Mutating a Minibinder Against a Mucorales Arf-GAP Domain-Containing Protein

The target is an Arf-GAP domain-containing protein from Mucorales.

Target sequence: MSDYKQLLLEIQKRPGNRLCFDCSAPNPQWASVSYGIFICLNCSGVHRSFGVHVSFVRSISMDKWLDDQIKKMDFGGNEKAKEFFEAQPDYSSNMTPSQKYHSRFATAYRQKLNAQATENETKQRPITRQTSTPKEHNEEEDFFTATIRSLQG

Starting minibinder sequence: GISREQYRRLMREFNRAIREAKELVEEVADSPEIHEKAKRLLDAIMRLNGMAQRMVMEGIEISEARYRRVMRMIAQGREVVREIREEYRSQ

Predicted complex (target, then binder):
């Protein structure tokens, strides 16, 4: 059996997966496992800022992948996500990424894909709403400053 | 808030720093301690980029003061890339 990188490369050969789902940049090197989509570096940063409960981002080359994550990419893909989103009555090609991925149809797609990938779901998972409010906007600046200080020490 | 042009410049600077940090991680892969430093730097830059993108997605304008502060932090990150590379090559 090939490692997960070989499997991802084979999945990436499928129609639509060679262009970033959000901006069409060529040869995306990142993925949102939550939607089974391939995305570029810039768009991966956008997705990462949504929080893992909205979009879980992995690097094709630099992260380790679990079997269920590979299954989501296998069941999904850019073409299927595009078809699902564009069929929604409230979808517009002018939606911002925030509007798109916080929509009801994006939530529905995540749940559908997760169900397909975890066929034998055995545990409920409580939905806990954490504050994702703006009050936490300095946390990442502080983390950066502390990291730089540590690396230069 | 900052202009559209300032935002594009901010994103361009992030992309440059992230690319450089990724290249560093690959370059120093055979030195475990230095490799860990490079990965920590890349993670910090990625998280800072995520903060900026999240503000825009939530309709929170990036102030001029924050823009200048974040631009300085990106420059710091790029300087640390050079410092880690220098450490690696000097071993």
């Amino acid at each position: 059996m090939s490692d997960y990188k070989q499997l991802l490369l084979e999945i990436q050969k499928r129609p639509g997966n060679r262009l970033c789902f959000d901006c069409s940049a060529p040869n995306p090197q990142w993925a949102s496992v939550s939607y089974g989509i391939f995305i570029c570096l810039n768009c991966s940063g956008v997705h990462r800022s949504f929080g893992v409960h909205v979009s879980f981002v992995r690097s094709i080359s630099m992260d380790k992948w679990l079997d269920d994550q590979i299954k989501k990419m296998d069941f999904g893909g850019n073409e299927k996500a595009k078809e699902f989103f564009e069929a929604q009555p409230d979808y517009s090609s002018n939606m911002t990424p925030s509007q798109k991925y916080h929509s009801r149809f994006a939530t529905a797609y995540r749940q559908k894909l997760n169900a397909q990938a975890t066929e034998n779901e055995t545990k409920q998972r409580p939905i806990t709403r954490q504050t994702s409010t703006p009050k936490e906007h300095n946390e990442e600046e502080d983390f950066f400053t502390a990291t730089i200080r540590s690396l230069q020490g | 808030g900052i202009s559209r042009e300032q935002y594009r410049r901010l994103m361009r600077e992030f992309n440059r720093a992230i690319r450089e940090a990724k290249e560093l991680v690959e370059e120093v892969a055979d030195s475990p301690e230095i490799h860990e430093k490079a990965k920590r730097l890349l993670d910090a830059i990625m998280r800072l980029n995520g903060m900026a993108q999240r503000m825009v997605m939530e309709g929170i304008e990036i102030s001029e003061a924050r823009y200048r502060r974040v631009m300085r932090m990106i420059a710091q990150g790029r300087e640390v890339v050079r410092e880690i590379r220098e450490e690696y090559r000097s071993q």

All structures and binding effects described here are predicted by computation; none has been measured.

With R to E at position 54, predicted binding comes out about equal to that of the starting design, which remains the incumbent, or best design so far. In the binder's second helix, R54 only grazes target T133 and E136. Glutamate instead forms a salt bridge with target R58, and the binder shifts, bringing its I18 against target W30. An attractive new charge pair need not yield a net gain.

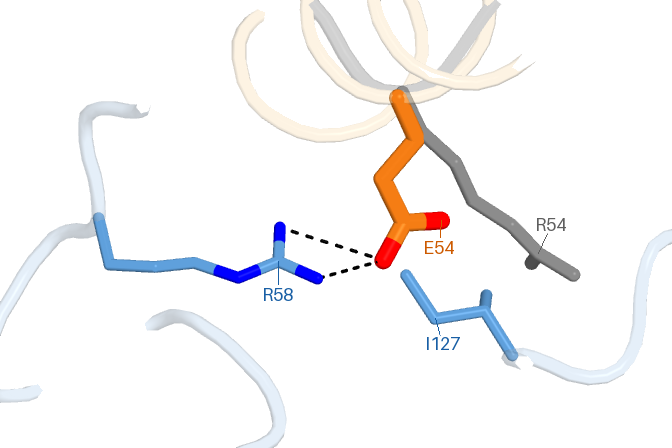
R to E at position 54 near target R58 and I127, with the old binder overlaid on the new pose, the old side chain gray, the new one orange and target residues blue. Here and below, any dashes link polar atoms that lie close in one sampled model; the discussion ignores those that don't recur across predictions.

The next variant combines N to S at position 49 with M to Y at position 57, and is predicted to bind more tightly than the incumbent. Neither original second-helix residue has a steady target contact. S49 now hydrogen-bonds to target R48, while Y57 lies against target V52 and F56, a hydrophobic patch suited to an aromatic ring. Binder M11 also reaches target R48, although binder R47 loses its salt bridge to target E140. Either mutation could be responsible, and both are carried forward.

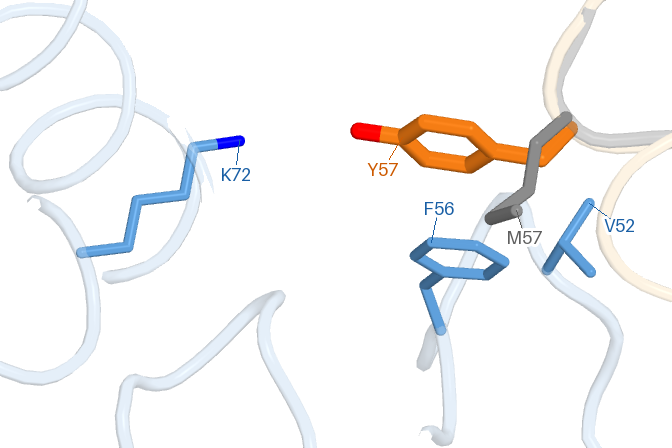
M to Y at position 57 near target V52, F56 and K72, with the old binder overlaid on the new pose.

The binder is changed by M to L at position 11 and M to I at position 46. The predicted result is impaired binding. M11, in the first helix, rests against target R48, and M46, in the second, against target W30 and M62. Neither branched replacement holds a steady contact. The pose moves, and binder N15 loses its hydrogen bonds to target G45 and R48. Preserving hydrophobic character evidently does not guarantee fit, and the pair is discarded.

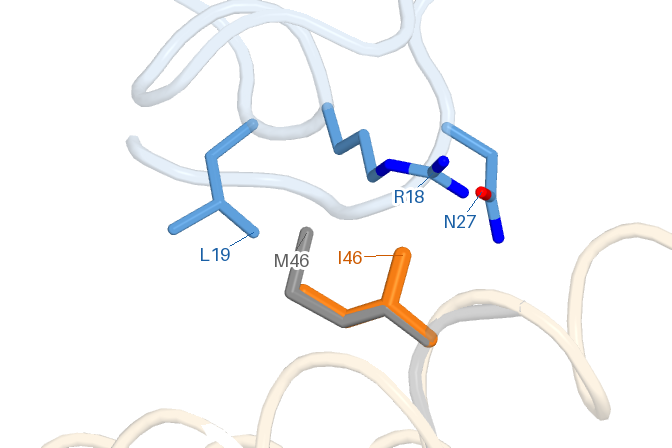
M to I at position 46, with the old binder overlaid on the new pose and target R18, L19 and N27 drawn.

A binder with N to F at position 15 is a weaker predicted hit than the incumbent. From the first helix, N15 hydrogen-bonds to the backbone of target G45 and to target R48. Phenylalanine touches target N42 and G45, but its ring cannot replace those bonds. The site appears to value a polar partner over added bulk, and N15 stays.

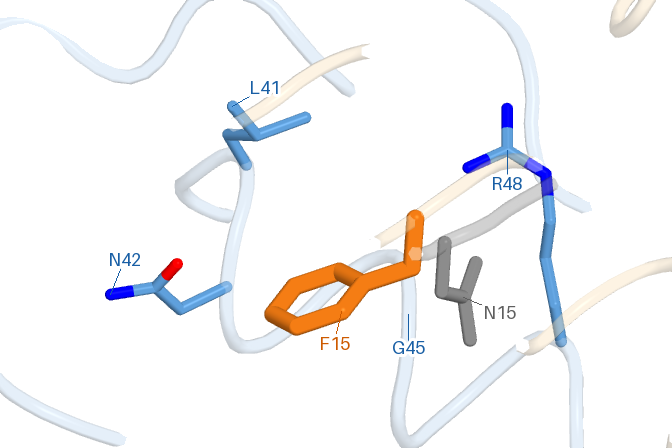
N to F at position 15, with target L41, N42, G45 and R48.

The models suggest that D to K at position 43 leaves affinity for the target far higher. The second-helix aspartate touches target M62, whereas the longer lysine lies against both M62 and F143. Its hydrocarbon stem suits these nonpolar neighbors, and reversing the charge may also help near the target's acidic stretch around E140. The modest change in contacts does not by itself explain so large a gain. This variant becomes the incumbent.

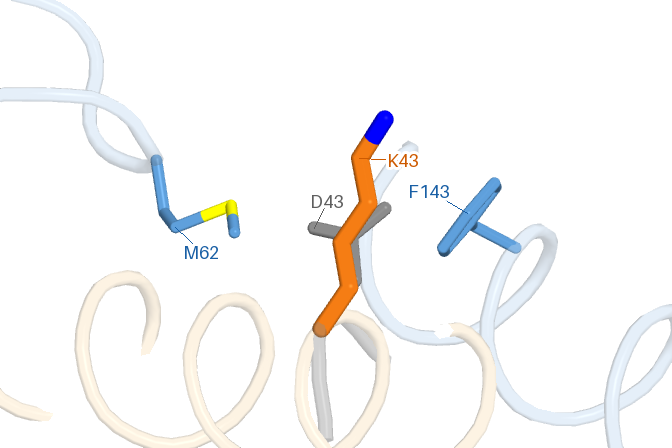
D to K at position 43, with target M62 and F143.

Once M to Q at position 46 and E to R at position 58 are introduced, the binder is predicted to become far weaker. Q46 loses methionine's packing against target W30 and M62, while binder position 58 has no steady contact before or after. The pose shifts, and binder M11 and N15 lose contacts with target R48 and G45, respectively. A polar amide on a hydrophobic patch is a plausible cause, though the charge reversal may contribute. Neither mutation is kept.

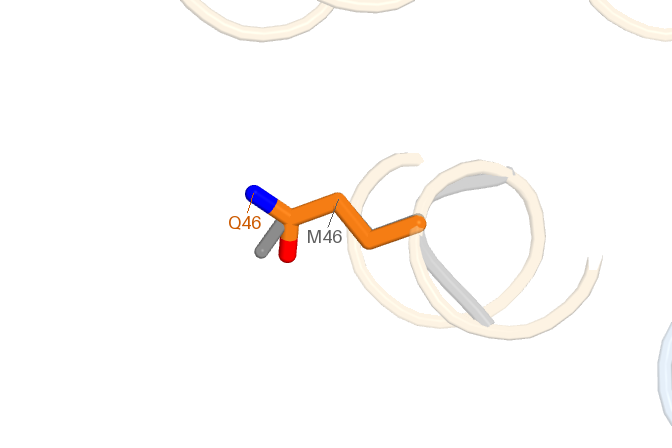
M to Q at position 46, with the old binder overlaid on the new pose and no target residue near enough to draw.

With M to V at position 46, predicted binding comes out stronger than for the incumbent. Valine keeps the contacts with target W30 and M62. Nearby, binder L42 now reaches target M62 and binder R47 meets target K64, although binder Q53 leaves target R48. A smaller hydrophobic side chain may let the second helix settle closer. The similar isoleucine fared differently, perhaps because of its extra carbon or the accompanying mutation at position 11. V46 is carried forward.

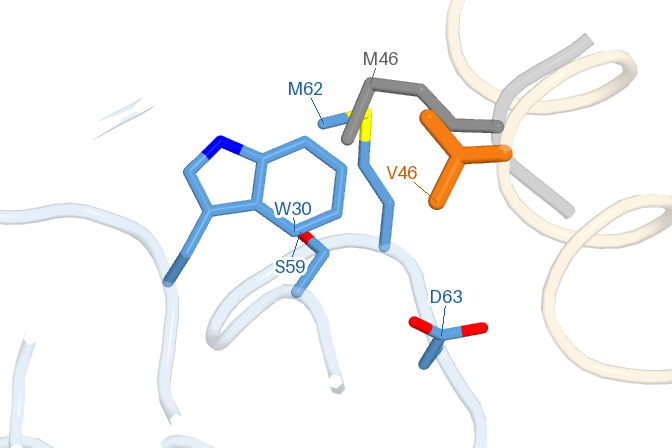
M to V at position 46, with target W30, S59, M62 and D63.

The variant pairing R to K at position 19 with M to F at position 73 is predicted to be on par with the incumbent. In the first helix, K19 gives up arginine's hydrogen bond to target N42 and only brushes target L41 and N42. In the third, F73 covers target E141 and F144 just as methionine does. The ring finds no new partner, and the incumbent stands.

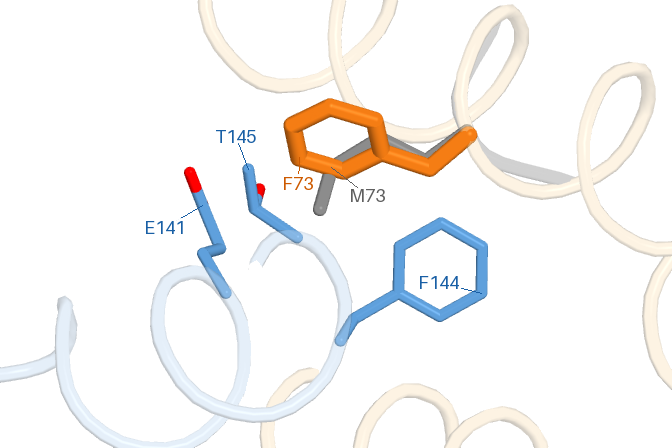
M to F at position 73, with target E141, F144 and T145.

The binder is next changed by L to M at position 41 and M to H at position 73, with no net effect on predicted binding. The flexible M41, in the second helix, extends leucine's contact with target L151 to F144 and I148. H73 keeps methionine's packing and adds a hydrogen bond to target E141. However, binder K43 leaves target F143, and the salt bridge to target E140 passes from binder R54 to R47. Gains and losses may cancel, and neither mutation is adopted.

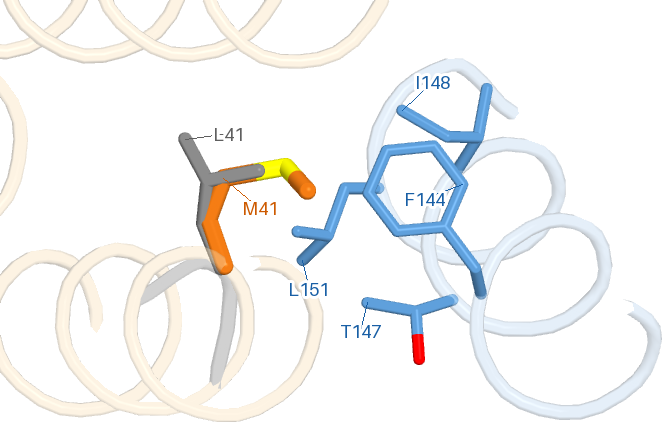
L to M at position 41, with target F144, T147, I148 and L151.

A binder with R to H at position 66 is a comparable hit to the incumbent in the predictions. This third-helix arginine forms a salt bridge with target E141. Histidine instead packs against and hydrogen-bonds to target S132 and E141. One polar arrangement seems able to substitute for the other, so R66 remains.

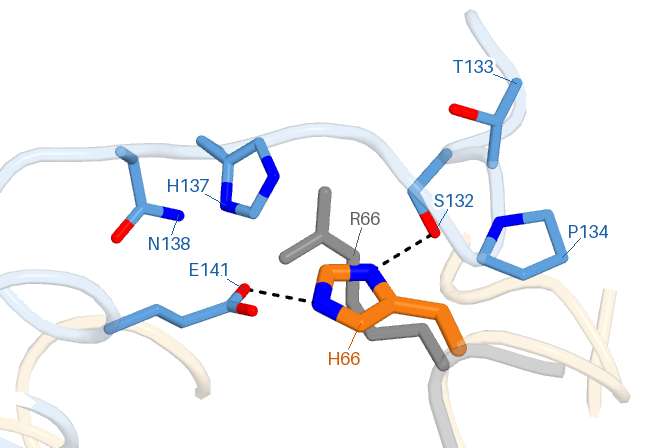
R to H at position 66, with target S132, T133, P134, H137, N138 and E141.

It would seem that R to E at position 47, together with E to Q at position 83, leaves predicted affinity lower. From the second helix, R47 hydrogen-bonds to the backbone of target M62 and lies against target K64, E140 and F143, despite sharing the charge of K64. E47 retains only F143 and brings a negative charge near target E140. In the third helix, Q83 preserves glutamate's hydrogen bond to target Q152. Position 47 is thus the likelier cause, though it is not tested alone. Both mutations are dropped.

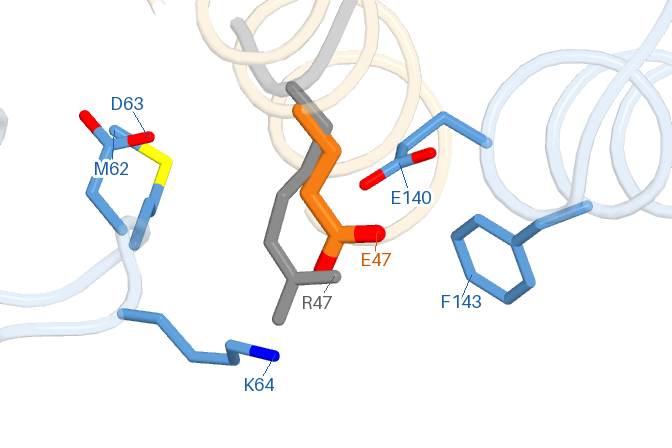
R to E at position 47, with target M62, D63, K64, E140 and F143.

Once R to S at position 19 is introduced, the binder is predicted to be neither tighter nor weaker. Serine loses the hydrogen bond to target N42 and makes no steady contact in its place. As the lysine variant also suggests, this bond appears to contribute little, perhaps because water can replace it. The incumbent keeps R19.

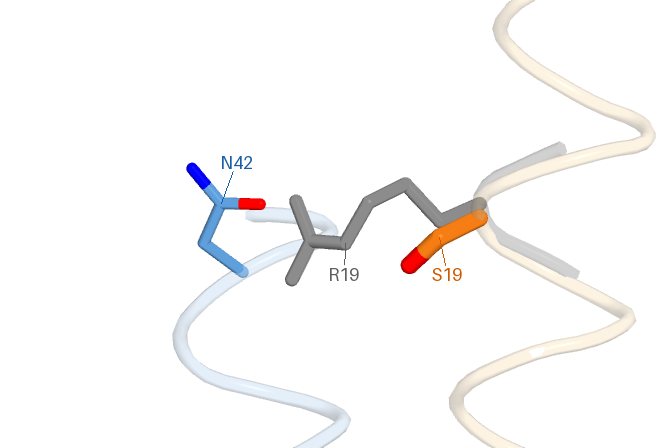
R to S at position 19, with target N42.

With K to F at position 22, computed binding comes out about equal to the incumbent's. Both side chains reach from the first helix to target L41, and elsewhere binder R47 replaces R54 in the salt bridge to target E140. Lysine's stem may already supply what packing this leucine offers, leaving little for a ring to add. K22 is retained.

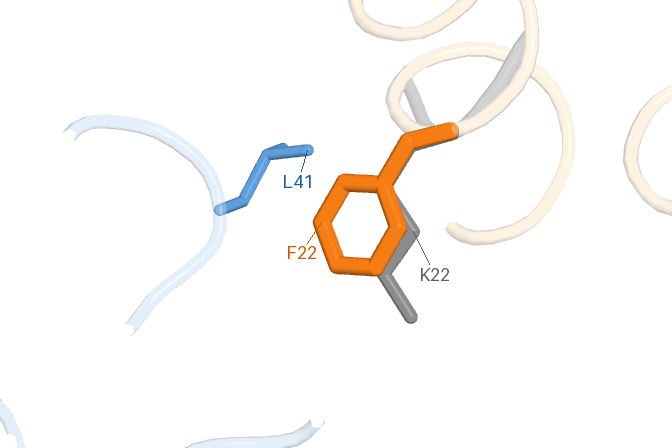
K to F at position 22, with target L41.

The variant carrying E to D at position 83 is likely on par with the incumbent in predicted affinity. Aspartate, one carbon shorter, loses the hydrogen bond to target Q152. That bond seems dispensable, which also fits suspicion falling on position 47 in the earlier pair. The incumbent is unchanged.

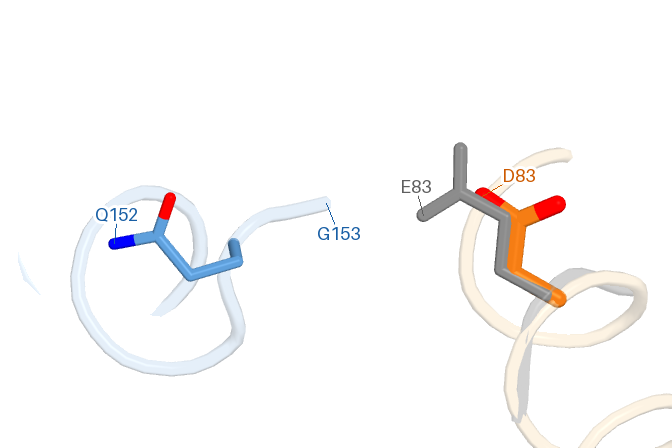
E to D at position 83, with target Q152 and G153.

The binder is changed by I to F at position 18 and L to N at position 48. What follows for predicted binding is impairment. In the first helix, F18 keeps isoleucine's contact with target W30 and adds target L41 and R48. In the second, N48 trades leucine's packing on target E141 and F144 for contact with target E140, including a hydrogen bond to its backbone. Losing hydrophobic cover on F144 may outweigh these additions, but the larger ring could also disturb the fit. The pair is not kept.

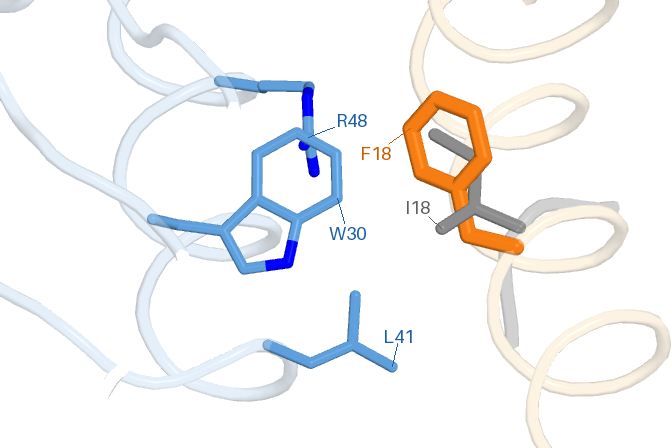
I to F at position 18, with target W30, L41 and R48.

A binder with R to Q at position 40 is predicted to be a hit comparable to the incumbent. The second-helix arginine hydrogen-bonds to target S150, while glutamine merely skims target T147 and L151. This bond, too, appears to matter little, and R40 stays.

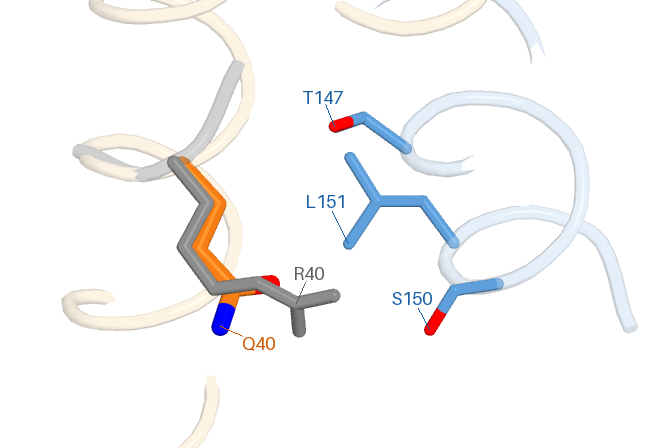
R to Q at position 40, with target T147, S150 and L151.

The best design overall carries D to K at position 43, M to V at position 46, N to S at position 49 and M to Y at position 57, all in the second helix. Its modelled interface is confident, and its predicted binding is far stronger than that of the starting design.

Final sequence: GISREQYRRLMREFNRAIREAKELVEEVADSPEIHEKAKRLLKAIVRLSGMAQRMVYEGIEISEARYRRVMRMIAQGREVVREIREEYRSQ

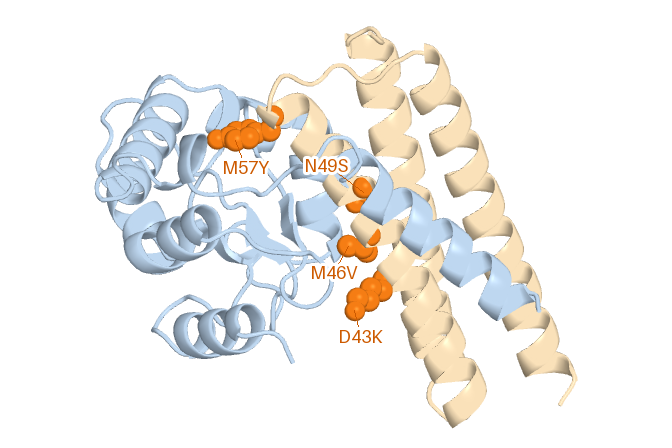
The whole final complex, with the target pale blue, the binder pale orange and side chains that differ from the start as orange spheres.

The predictions favor a binder whose second helix covers the target's hydrophobic patches. The clearest preferences are lysine over aspartate at position 43, against target M62 and F143, and a compact valine at position 46, against target W30 and M62. Y57 on target V52 and F56 is favored together with S49, although the serine has no steady contact in the final model. Binder A44, L48, M73 and V80 cover the target helix bearing F144, I148 and L151. Among polar residues, the predictions support asparagine at position 15 for target G45 and R48 and, less certainly, arginine at position 47 for the backbone of target M62.

They argue against a bulky ring at position 15 and, on evidence from paired mutations, against glutamine or isoleucine at 46, an acid at 47 and a polar residue at 48. Positions 19, 22, 40, 41, 54, 66, 73 and 83 tolerate the replacements tried, so extra contacts there should not be expected to improve binding by themselves.